The target was an SS18 N-terminal domain-containing protein from Boreoeutheria, possibly a single domain of it: MLLLSPHLTTTELKAYLPSVLLLMDWLRGKVETIQRLLEENDQLIRCIVEYQNKGRANECIQCQLVLHRNLIYLATIADASPTSTSKAME

The starting design was a minibinder of 83 residues: SEQLKRDTEENIAGFKKDKAKNDEHMDIVANDMLPSSSSKDFYALMEKVDAGLARTTSLLQQMLVAVKAGDAKRILELAPALA

Modelled complex:
């Protein structure tokens, strides 16, 4: 089984496969986590609109604070890399 | 497994649809309900989320294709940490 250098041989590819699958699972889990947070943010948005329409200012503000915190968290995890650090700054 | 990879592709498609809905609702809050300084902060955060998600879903889709094809060169290009 010969591949051109610097390409992996079939044996070398099989050795890397468990690590590749773990990386792909991490990426998939990241997408699922973001999707759940976006669903929570959608509920918060609906609550903000409803509380404002009902004149319930304190509840509206609390929903806005949670929404802002969730957006900061989403921006942080959306930028995260499995190798960590700033390699994927773009 | 290969089943997990296919399920992941379906999740990405549904996720893009949900993200578009969220962006529309988020625009209502940012424009109509927040002070203009806070709305700039919300839009900046949304842009960071959009950019990170685009990178993440793009990488995941390209890796799924490369692994399915057994393309070792492409796998190394997409995930240099494996080298």
């Amino acid at each position: 089984m010969l591949l051109l250098s610097p390409h992996l041989t079939t044996t070398e590819l099989k050795a890397y496969l468990p690590s590749v699958l773990l990386l792909m699972d991490w990426l998939r889990g990241k997408v699922e986590t973001i999707q759940r947070l976006l669903e929570e943010n959608d509920q918060l948005i609906r609550c903000i609109v409803e509380y404002q329409n009902k004149g319930r200012a304190n509840e509206c503000i609390q929903c806005q604070l949670v929404l802002h915190r969730n957006l900061i968290y989403l921006a942080t995890i959306a930028d995260a890399s499995p190798t960590s650090t700033s390699k994927a700054m773009e | 497994s290969e089943q997990l990879k296919r399920d992941t592709e379906e999740n990405i498609a549904g996720f893009k649809k949900d993200k578009a809905k969220n962006d529309e609702h988020m625009d209502i809050v940012a424009n109509d309900m927040l002070p203009s300084s806070s709305s700039k902060d919300f839009y900046a955060l949304m842009e960071k989320v959009d950019a990170g998600l685009a990178r993440t879903t793009s990488l995941l889709q390209q890796m799924l294709v490369a692994v399915k094809a057994g393309d070792a060169k492409r796998i190394l290009e997409l995930a240099p940490a494996l080298a």

The site lay along the target's helices, roughly from Val20 to Ala78, and took in adjoining loop residues. It offered a mixture of aliphatic, polar and charged side chains. The starting design, which had no reliably modelled position on the target, served as the first incumbent, the best design so far. Each mutant was made from the incumbent of the time and compared with it. All structures and changes in binding were computed, and none was measured at the bench.

## Mutant 1: positions 73 and 82

Glutamate in place of Lys73 and valine in place of Leu82, both in the binder's third helix, were predicted to be neutral. One reversed a charge and the other shortened a hydrophobic side chain. Neither design docked convincingly, so there were no contacts to compare, and the incumbent stood.

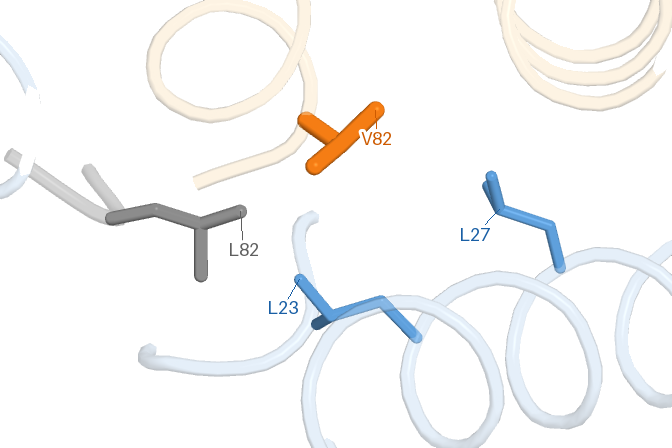
Valine in place of Leu82 near target Leu23 and Leu27, with the old binder laid onto the new pose; in the close-ups the old side chain is gray, the new one orange and target residues blue. These views use one predicted model apiece and draw its polar contacts as dashes; some don't hold up in repeat predictions, and the text doesn't count them.

## Mutant 2: positions 53 and 64

With asparagine in place of Leu53 and isoleucine in place of Leu64, the mutant was expected to be a weaker binder. Both residues favor helices less than leucine, which may have mattered in the second helix, but no dependable pose was available to explain the loss.

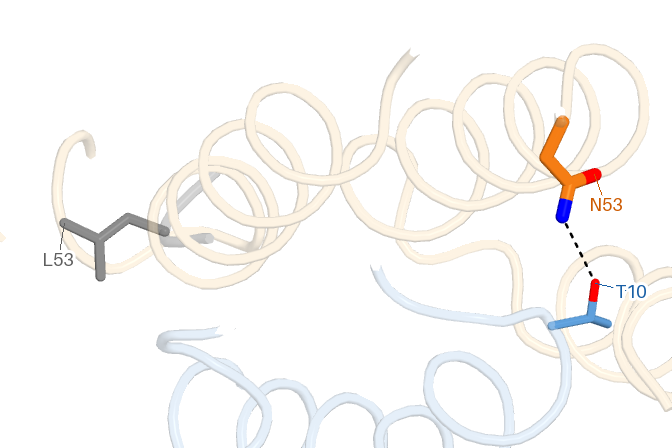
Asparagine in place of Leu53 near target Thr10, with the old binder laid onto the new pose.

## Mutant 3: positions 29 and 45

Alanine in place of Val29 and glycine in place of Leu45 were computed to be unfavorable. The pair stripped hydrophobic bulk from the first and second helices, and glycine may also have loosened the second. The docking remained uncertain, and the starting design was retained.

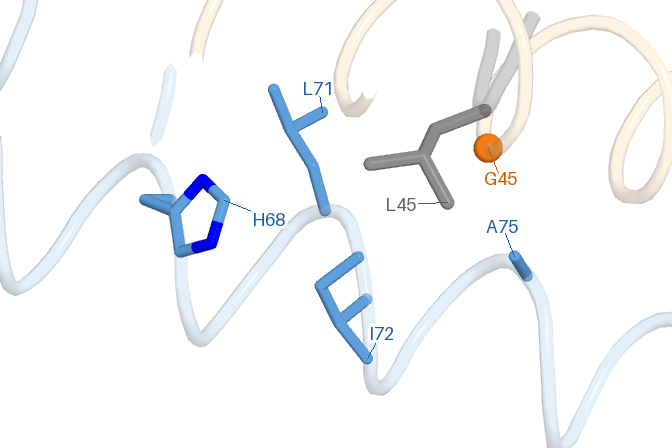
Glycine in place of Leu45, with target His68, Leu71, Ile72 and Ala75.

## Mutant 4: positions 55 and 63

Lysine in place of Arg55, together with isoleucine in place of Met63, left predicted binding about the same. These second-helix replacements conserved a positive charge and a hydrophobic side chain, respectively. No well-defined complex emerged, and neither was kept.

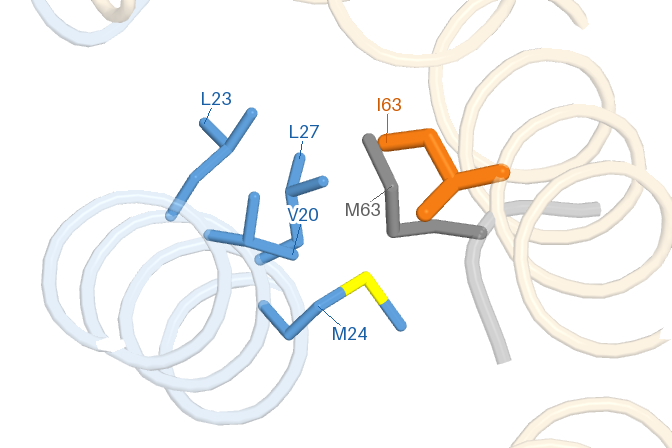
Isoleucine in place of Met63, with target Val20, Leu23, Met24 and Leu27.

## Mutant 5: positions 55 and 72

Lysine in place of Arg55, now paired with lysine in place of Ala72, was predicted to be beneficial. The binder acquired a defined pose, in which Lys55 grazed target Asp79 and Lys72, in the third helix, lay against target Leu8. Lysine's long hydrocarbon stem can supply packing beyond alanine's reach. The contrast with mutant 4 hinted at position 72, although that replacement was never tested alone. This mutant became the incumbent.

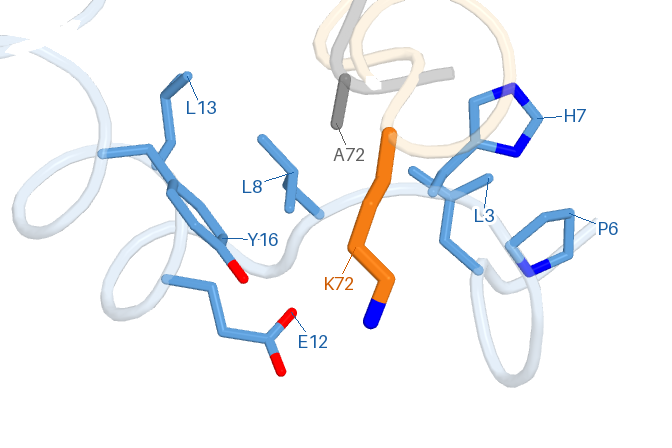
Lysine in place of Ala72, with target Leu8 and neighbors including Glu12, Leu13 and Tyr16.

## Mutant 6: position 56

Valine in place of Thr56 was predicted to bind worse. From the second helix, threonine had both packed against and hydrogen-bonded to target Lys30, whereas the mutant lost its defined pose. Valine has nearly the same shape but no hydroxyl, which suggested that the hydrogen bond helped to locate the binder. The threonine stayed.

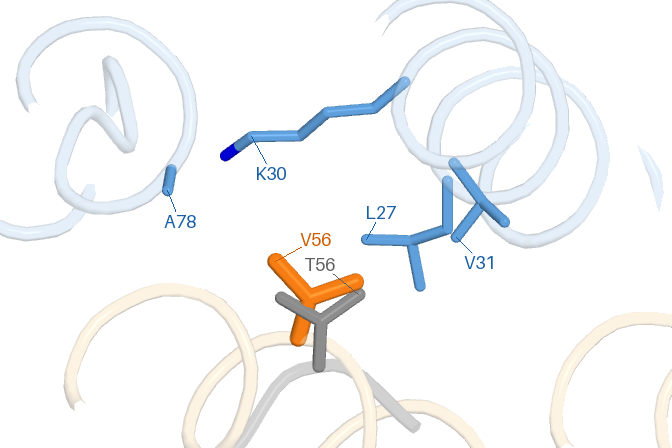
Valine in place of Thr56, with target Leu27, Lys30, Val31 and Ala78.

## Mutant 7: positions 56 and 63

The combination of glutamate in place of Thr56 and valine in place of Met63 was predicted to be deleterious. Binder Met63 had rested on target Val20 and Met24, and Thr56 on target Lys30, but the mutant could not be placed with confidence. Glutamate might pair with lysine in principle, yet it is longer than threonine, while valine lacks methionine's reach. Either mismatch could have been responsible, and both replacements were discarded.

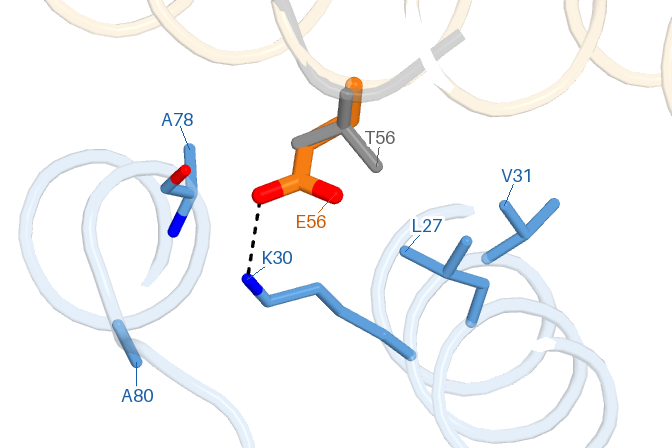
Glutamate in place of Thr56, with target Leu27, Lys30, Val31, Ala78 and Ala80.

## Mutant 8: position 52

Alanine in place of Gly52 gave what was expected to be a weaker binder. This second-helix glycine had just brushed target Ala78 and Asp79, and adding a methyl group left the docking unresolved. The helix may have passed too close to the target there to accommodate a side chain. Glycine was retained.

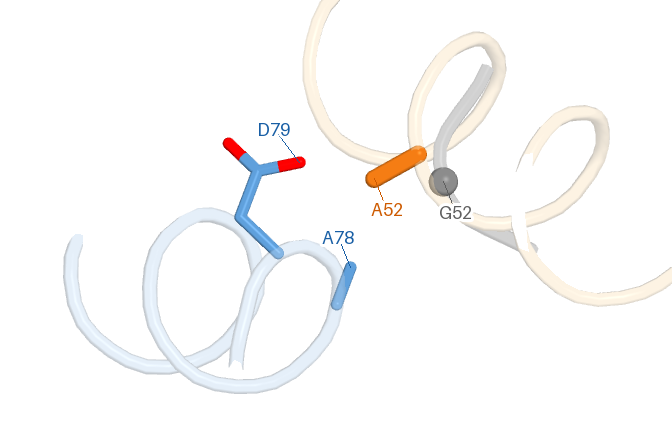
Alanine in place of Gly52, with target Ala78 and Asp79.

## Mutant 9: positions 41 and 75

With glutamate in place of Asp41 and lysine in place of Ile75, the mutant was predicted to bind far better. In the second helix, Glu41 kept aspartate's hydrogen bond to target His68 and, being longer, also packed against it. In the third, Ile75 had made only glancing contact with target Leu8 and Val20, and Lys75 had no consistent partner.

The binder also shifted. Its Phe15 gained packing on target Leu27, and its Asp18 on target Ile34 and Leu38. Asp18 gave up a hydrogen bond to target Gln35 but escaped the like charge of target Glu39, while binder Lys19 left target Leu38. The gain plausibly came from this broader reseating and could not be assigned to either replacement. Both passed into the new incumbent.

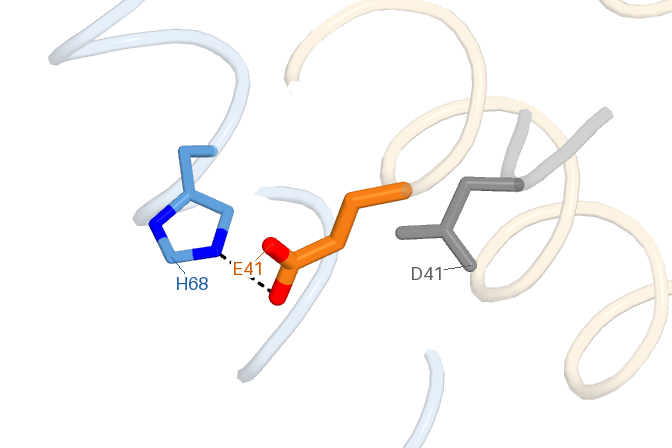
Glutamate in place of Asp41, with target His68.

## Mutant 10: positions 42 and 55

Asparagine in place of Phe42 and asparagine in place of Lys55 were together predicted to be neutral. Phe42, in the second helix, had covered target Gln64, Leu67, His68 and Leu71. Asn42 kept all but Gln64 and hydrogen-bonded to His68. Asn55 bonded to target Asp79, where lysine had no lasting contact, and binder Thr56 reached the backbone of target Ala78 and Ala80. The added polar contacts brought no net advantage, so the incumbent remained.

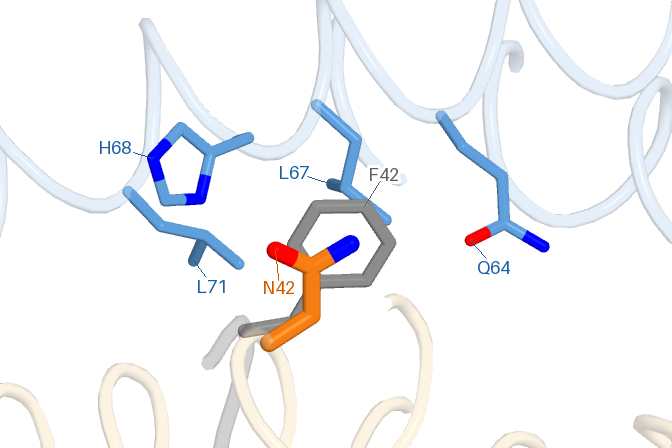
Asparagine in place of Phe42, with target Gln64, Leu67, His68 and Leu71.

## Mutant 11: positions 41 and 49

Methionine in place of Glu41 and leucine in place of Val49 were computed to be strongly unfavorable. Glu41 had bonded to target His68, and Val49, farther along the same helix, had fitted against target Leu74 and Ala75. The mutant no longer had a trustworthy pose. Loss of the polar partner, crowding by the larger leucine, or both could have explained this, and the pair was rejected.

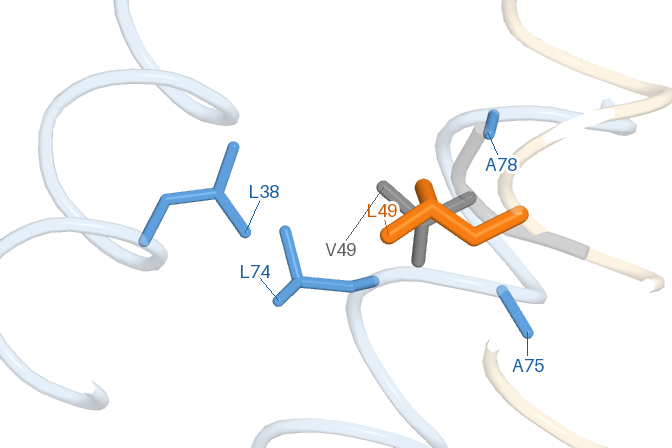
Leucine in place of Val49, with target Leu38, Leu74, Ala75 and Ala78.

## Mutant 12: position 18

Leucine in place of Asp18 was predicted to bind better. The aspartate, in the first helix, had pressed against target Ile34, Gln35 and Leu38, and leucine kept these contacts while adding Val31. Burying a carboxylate against such a nonpolar patch is costly, so removal of the charge probably helped, perhaps along with the extra packing. The mutant took over as incumbent.

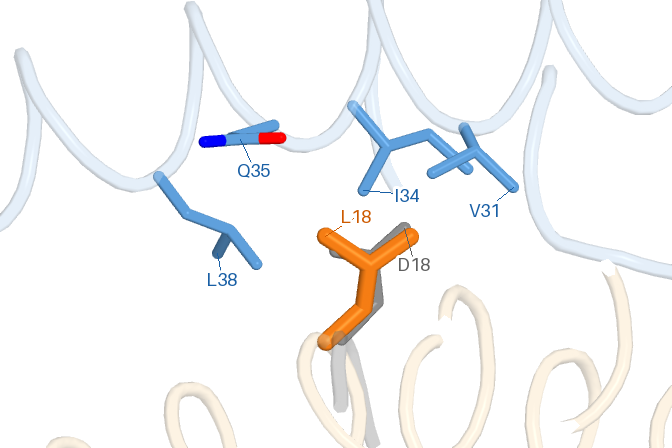
Leucine in place of Asp18, with target Val31, Ile34, Gln35 and Leu38.

## Mutant 13: positions 18 and 42

Glycine in place of Leu18, combined with isoleucine in place of Phe42, made little difference to predicted binding. Gly18 kept only a faint contact with target Leu38, and Ile42 lost target His68. Possibly in compensation, binder Leu45 picked up His68, and binder Met33 and Ser38 reached target Gln64. The tolerance of glycine suggested that being rid of aspartate mattered more than leucine's bulk, although the second replacement clouded the comparison. The incumbent was unchanged.

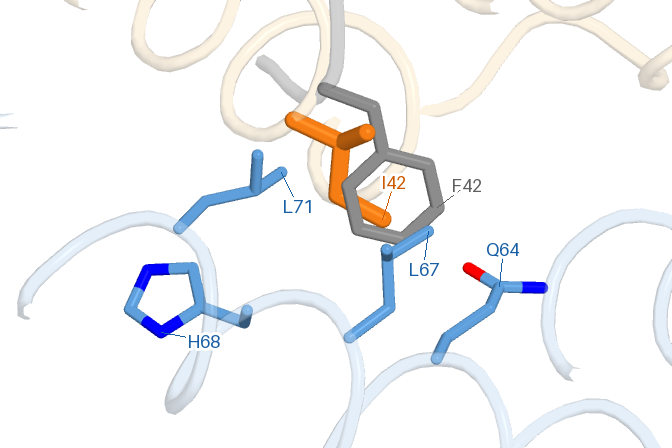
Isoleucine in place of Phe42, with target Gln64, Leu67, His68 and Leu71.

## Mutant 14: position 42

On its own, leucine in place of Phe42 was predicted to be neutral. It packed against the same target residues, Gln64, Leu67, His68 and Leu71. Nearby, the binder traded contacts with target Ile45 and Val49 for others with Gln64 and His68. An aromatic ring thus appeared dispensable, but without a gain Phe42 stayed.

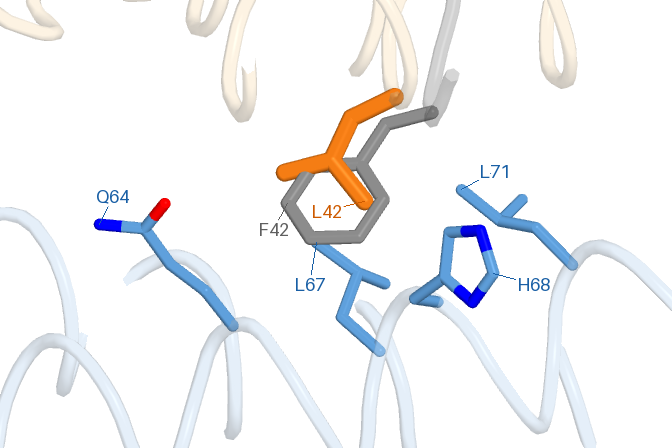
Leucine in place of Phe42, with target Gln64, Leu67, His68 and Leu71.

## Mutant 15: positions 63 and 82

A mutant with tryptophan in place of Met63 and arginine in place of Leu82 was expected to be a weaker binder. Trp63 exchanged methionine's contact with target Met24 for target Leu13, Leu17 and Val20. Arg82 found no stable partner, whereas leucine had packed against target Leu23 and Leu27. The pose moved, breaking the salt bridge from binder Glu10 to target Arg28 and the hydrogen bond from binder Asn11 to the Met24 backbone. The bulky ring, the charge facing a nonpolar patch, or both may have displaced the binder, and neither was adopted.

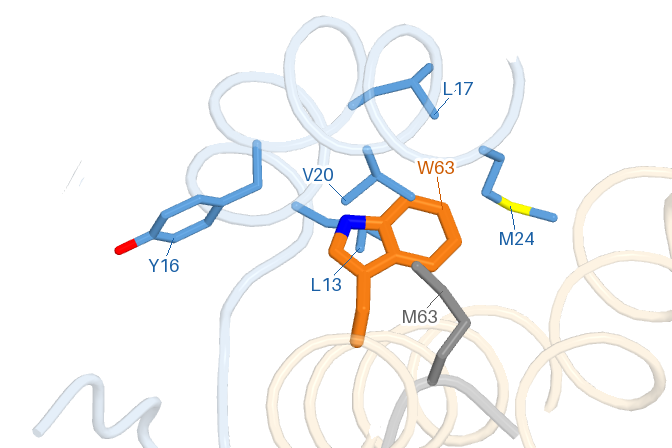
Tryptophan in place of Met63, with target Leu13, Tyr16, Leu17, Val20 and Met24.

## Mutant 16: positions 55 and 79

Threonine in place of Lys55 and methionine in place of Ala79 had no clear effect on computed binding. Neither residue at position 55 engaged the target consistently. In the third helix, Met79 spread over target Ser19, Val20 and Leu23, where alanine had only skimmed Leu23. The contacts did not explain why this extra packing went unrewarded, and the incumbent held.

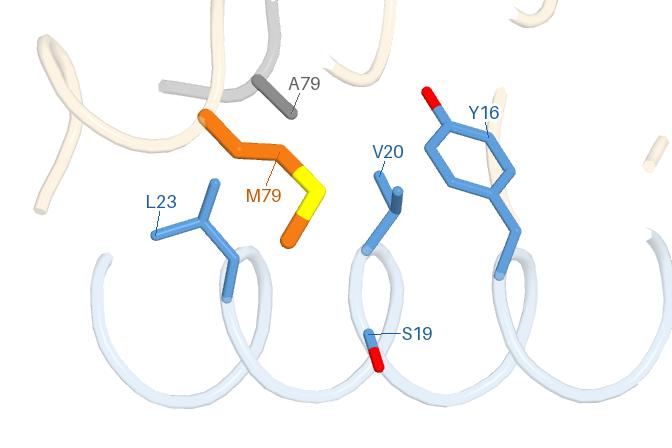
Methionine in place of Ala79, with target Tyr16, Ser19, Val20 and Leu23.

## Mutant 17: positions 41 and 42

Histidine in place of Glu41, alongside leucine in place of Phe42, was predicted to bind about as well as the incumbent. His41 hydrogen-bonded to target His68, with which Glu41 by now had only marginal contact, and Leu42 covered the same patch as phenylalanine. Since Leu42 alone had been neutral, position 41 apparently did not require a negative charge. The replacements were not carried forward.

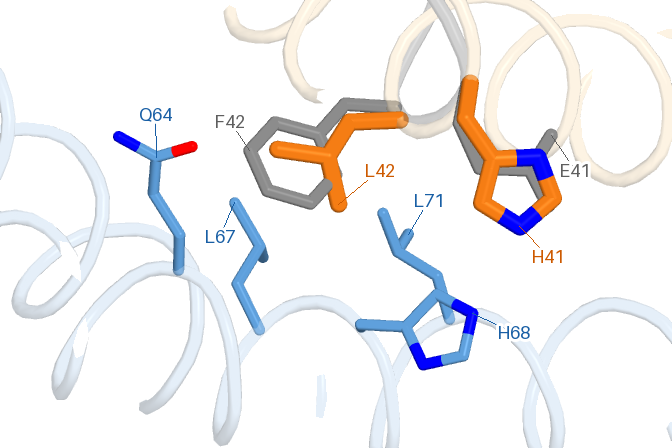
Histidine in place of Glu41 and leucine in place of Phe42, with target Gln64, Leu67, His68 and Leu71.

## Mutant 18: position 7

Glutamine in place of Asp7 was computed to be neutral. Both packed against target Met24 from the first helix. The amide removed a repulsion with target Asp25, but the salt bridges from binder Asp7 and Glu10 to target Arg28 were lost. These effects may have cancelled, and aspartate was kept.

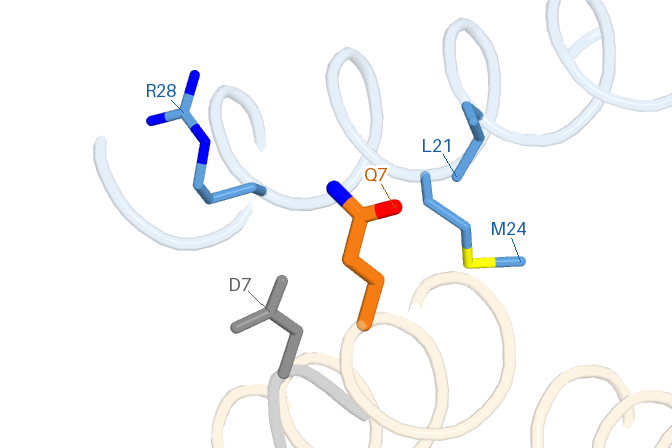
Glutamine in place of Asp7, with target Leu21, Met24 and Arg28.

## Mutant 19: positions 3 and 52

Serine in place of Gln3 and valine in place of Gly52 were predicted to be deleterious. Ser3 lost glutamine's slight contact with target Leu21. Val52 pressed on target Ala78, which glycine had merely approached, and the binder shifted, its Asp7 and Asn11 losing their contacts with target Met24 and Leu27. As with alanine, a side chain at position 52 probably acted as a wedge, though the serine's share was unknown. The incumbent stayed.

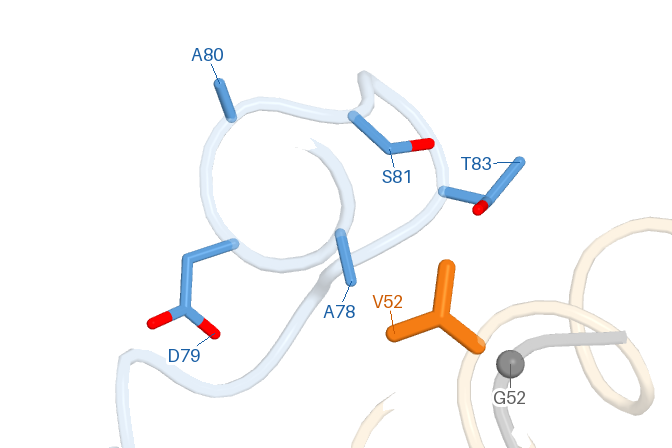
Valine in place of Gly52, with target Ala78, Asp79, Ala80, Ser81 and Thr83.

## The final design

The best design overall was mutant 12: SEQLKRDTEENIAGFKKLKAKNDEHMDIVANDMLPSSSSKEFYALMEKVDAGLAKTTSLLQQMLVAVKAGDKKRKLELAPALA

It carried leucine in place of Asp18, glutamate in place of Asp41, and lysine in place of Arg55, Ala72 and Ile75. It was predicted to bind far better than the starting design, through a confidently modelled interface.

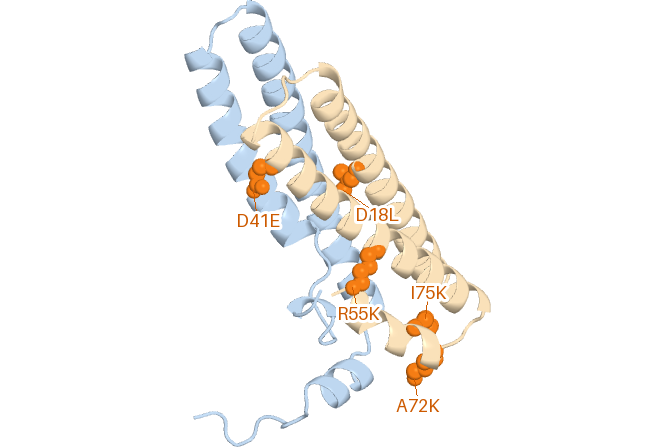
The final complex, with the target pale blue, the binder pale orange and the side chains that differ from the start shown as orange spheres.

## What the predictions favored

The modelled interface rested mainly on nonpolar packing. Binder Phe15 and Leu18 covered the target from Leu27 to Leu38, while binder Ile28 and Met33 met target Ile45. Binder Phe42, Leu45, Met46 and Val49 lined the target helix from Gln64 to Ala75, and binder Leu60, Met63 and Leu82 covered target Leu23, Met24 and Leu27. Among the polar links, binder Asp7 and Glu10 paired with target Arg28, Asn11 bonded to the target backbone, and Lys21 and His25 engaged target Asp42.

The predictions favored an uncharged residue such as leucine at binder position 18, glycine at 52 and, in the earlier pose where it was tested, threonine at 56. Position 42 accepted several side chains, and 55 was similarly permissive. Less certainly, because the replacements came in pairs, they favored a hydrogen-bonding residue at 41, compact valine at 49, methionine at 63, leucine at 82, and lysines at 72 and 75. The features to avoid were a carboxylate against the target's Ile34 and Leu38 patch, added bulk where the second helix passed close to target Leu74 through Ala78, and possibly a charge facing target Leu23 and Leu27.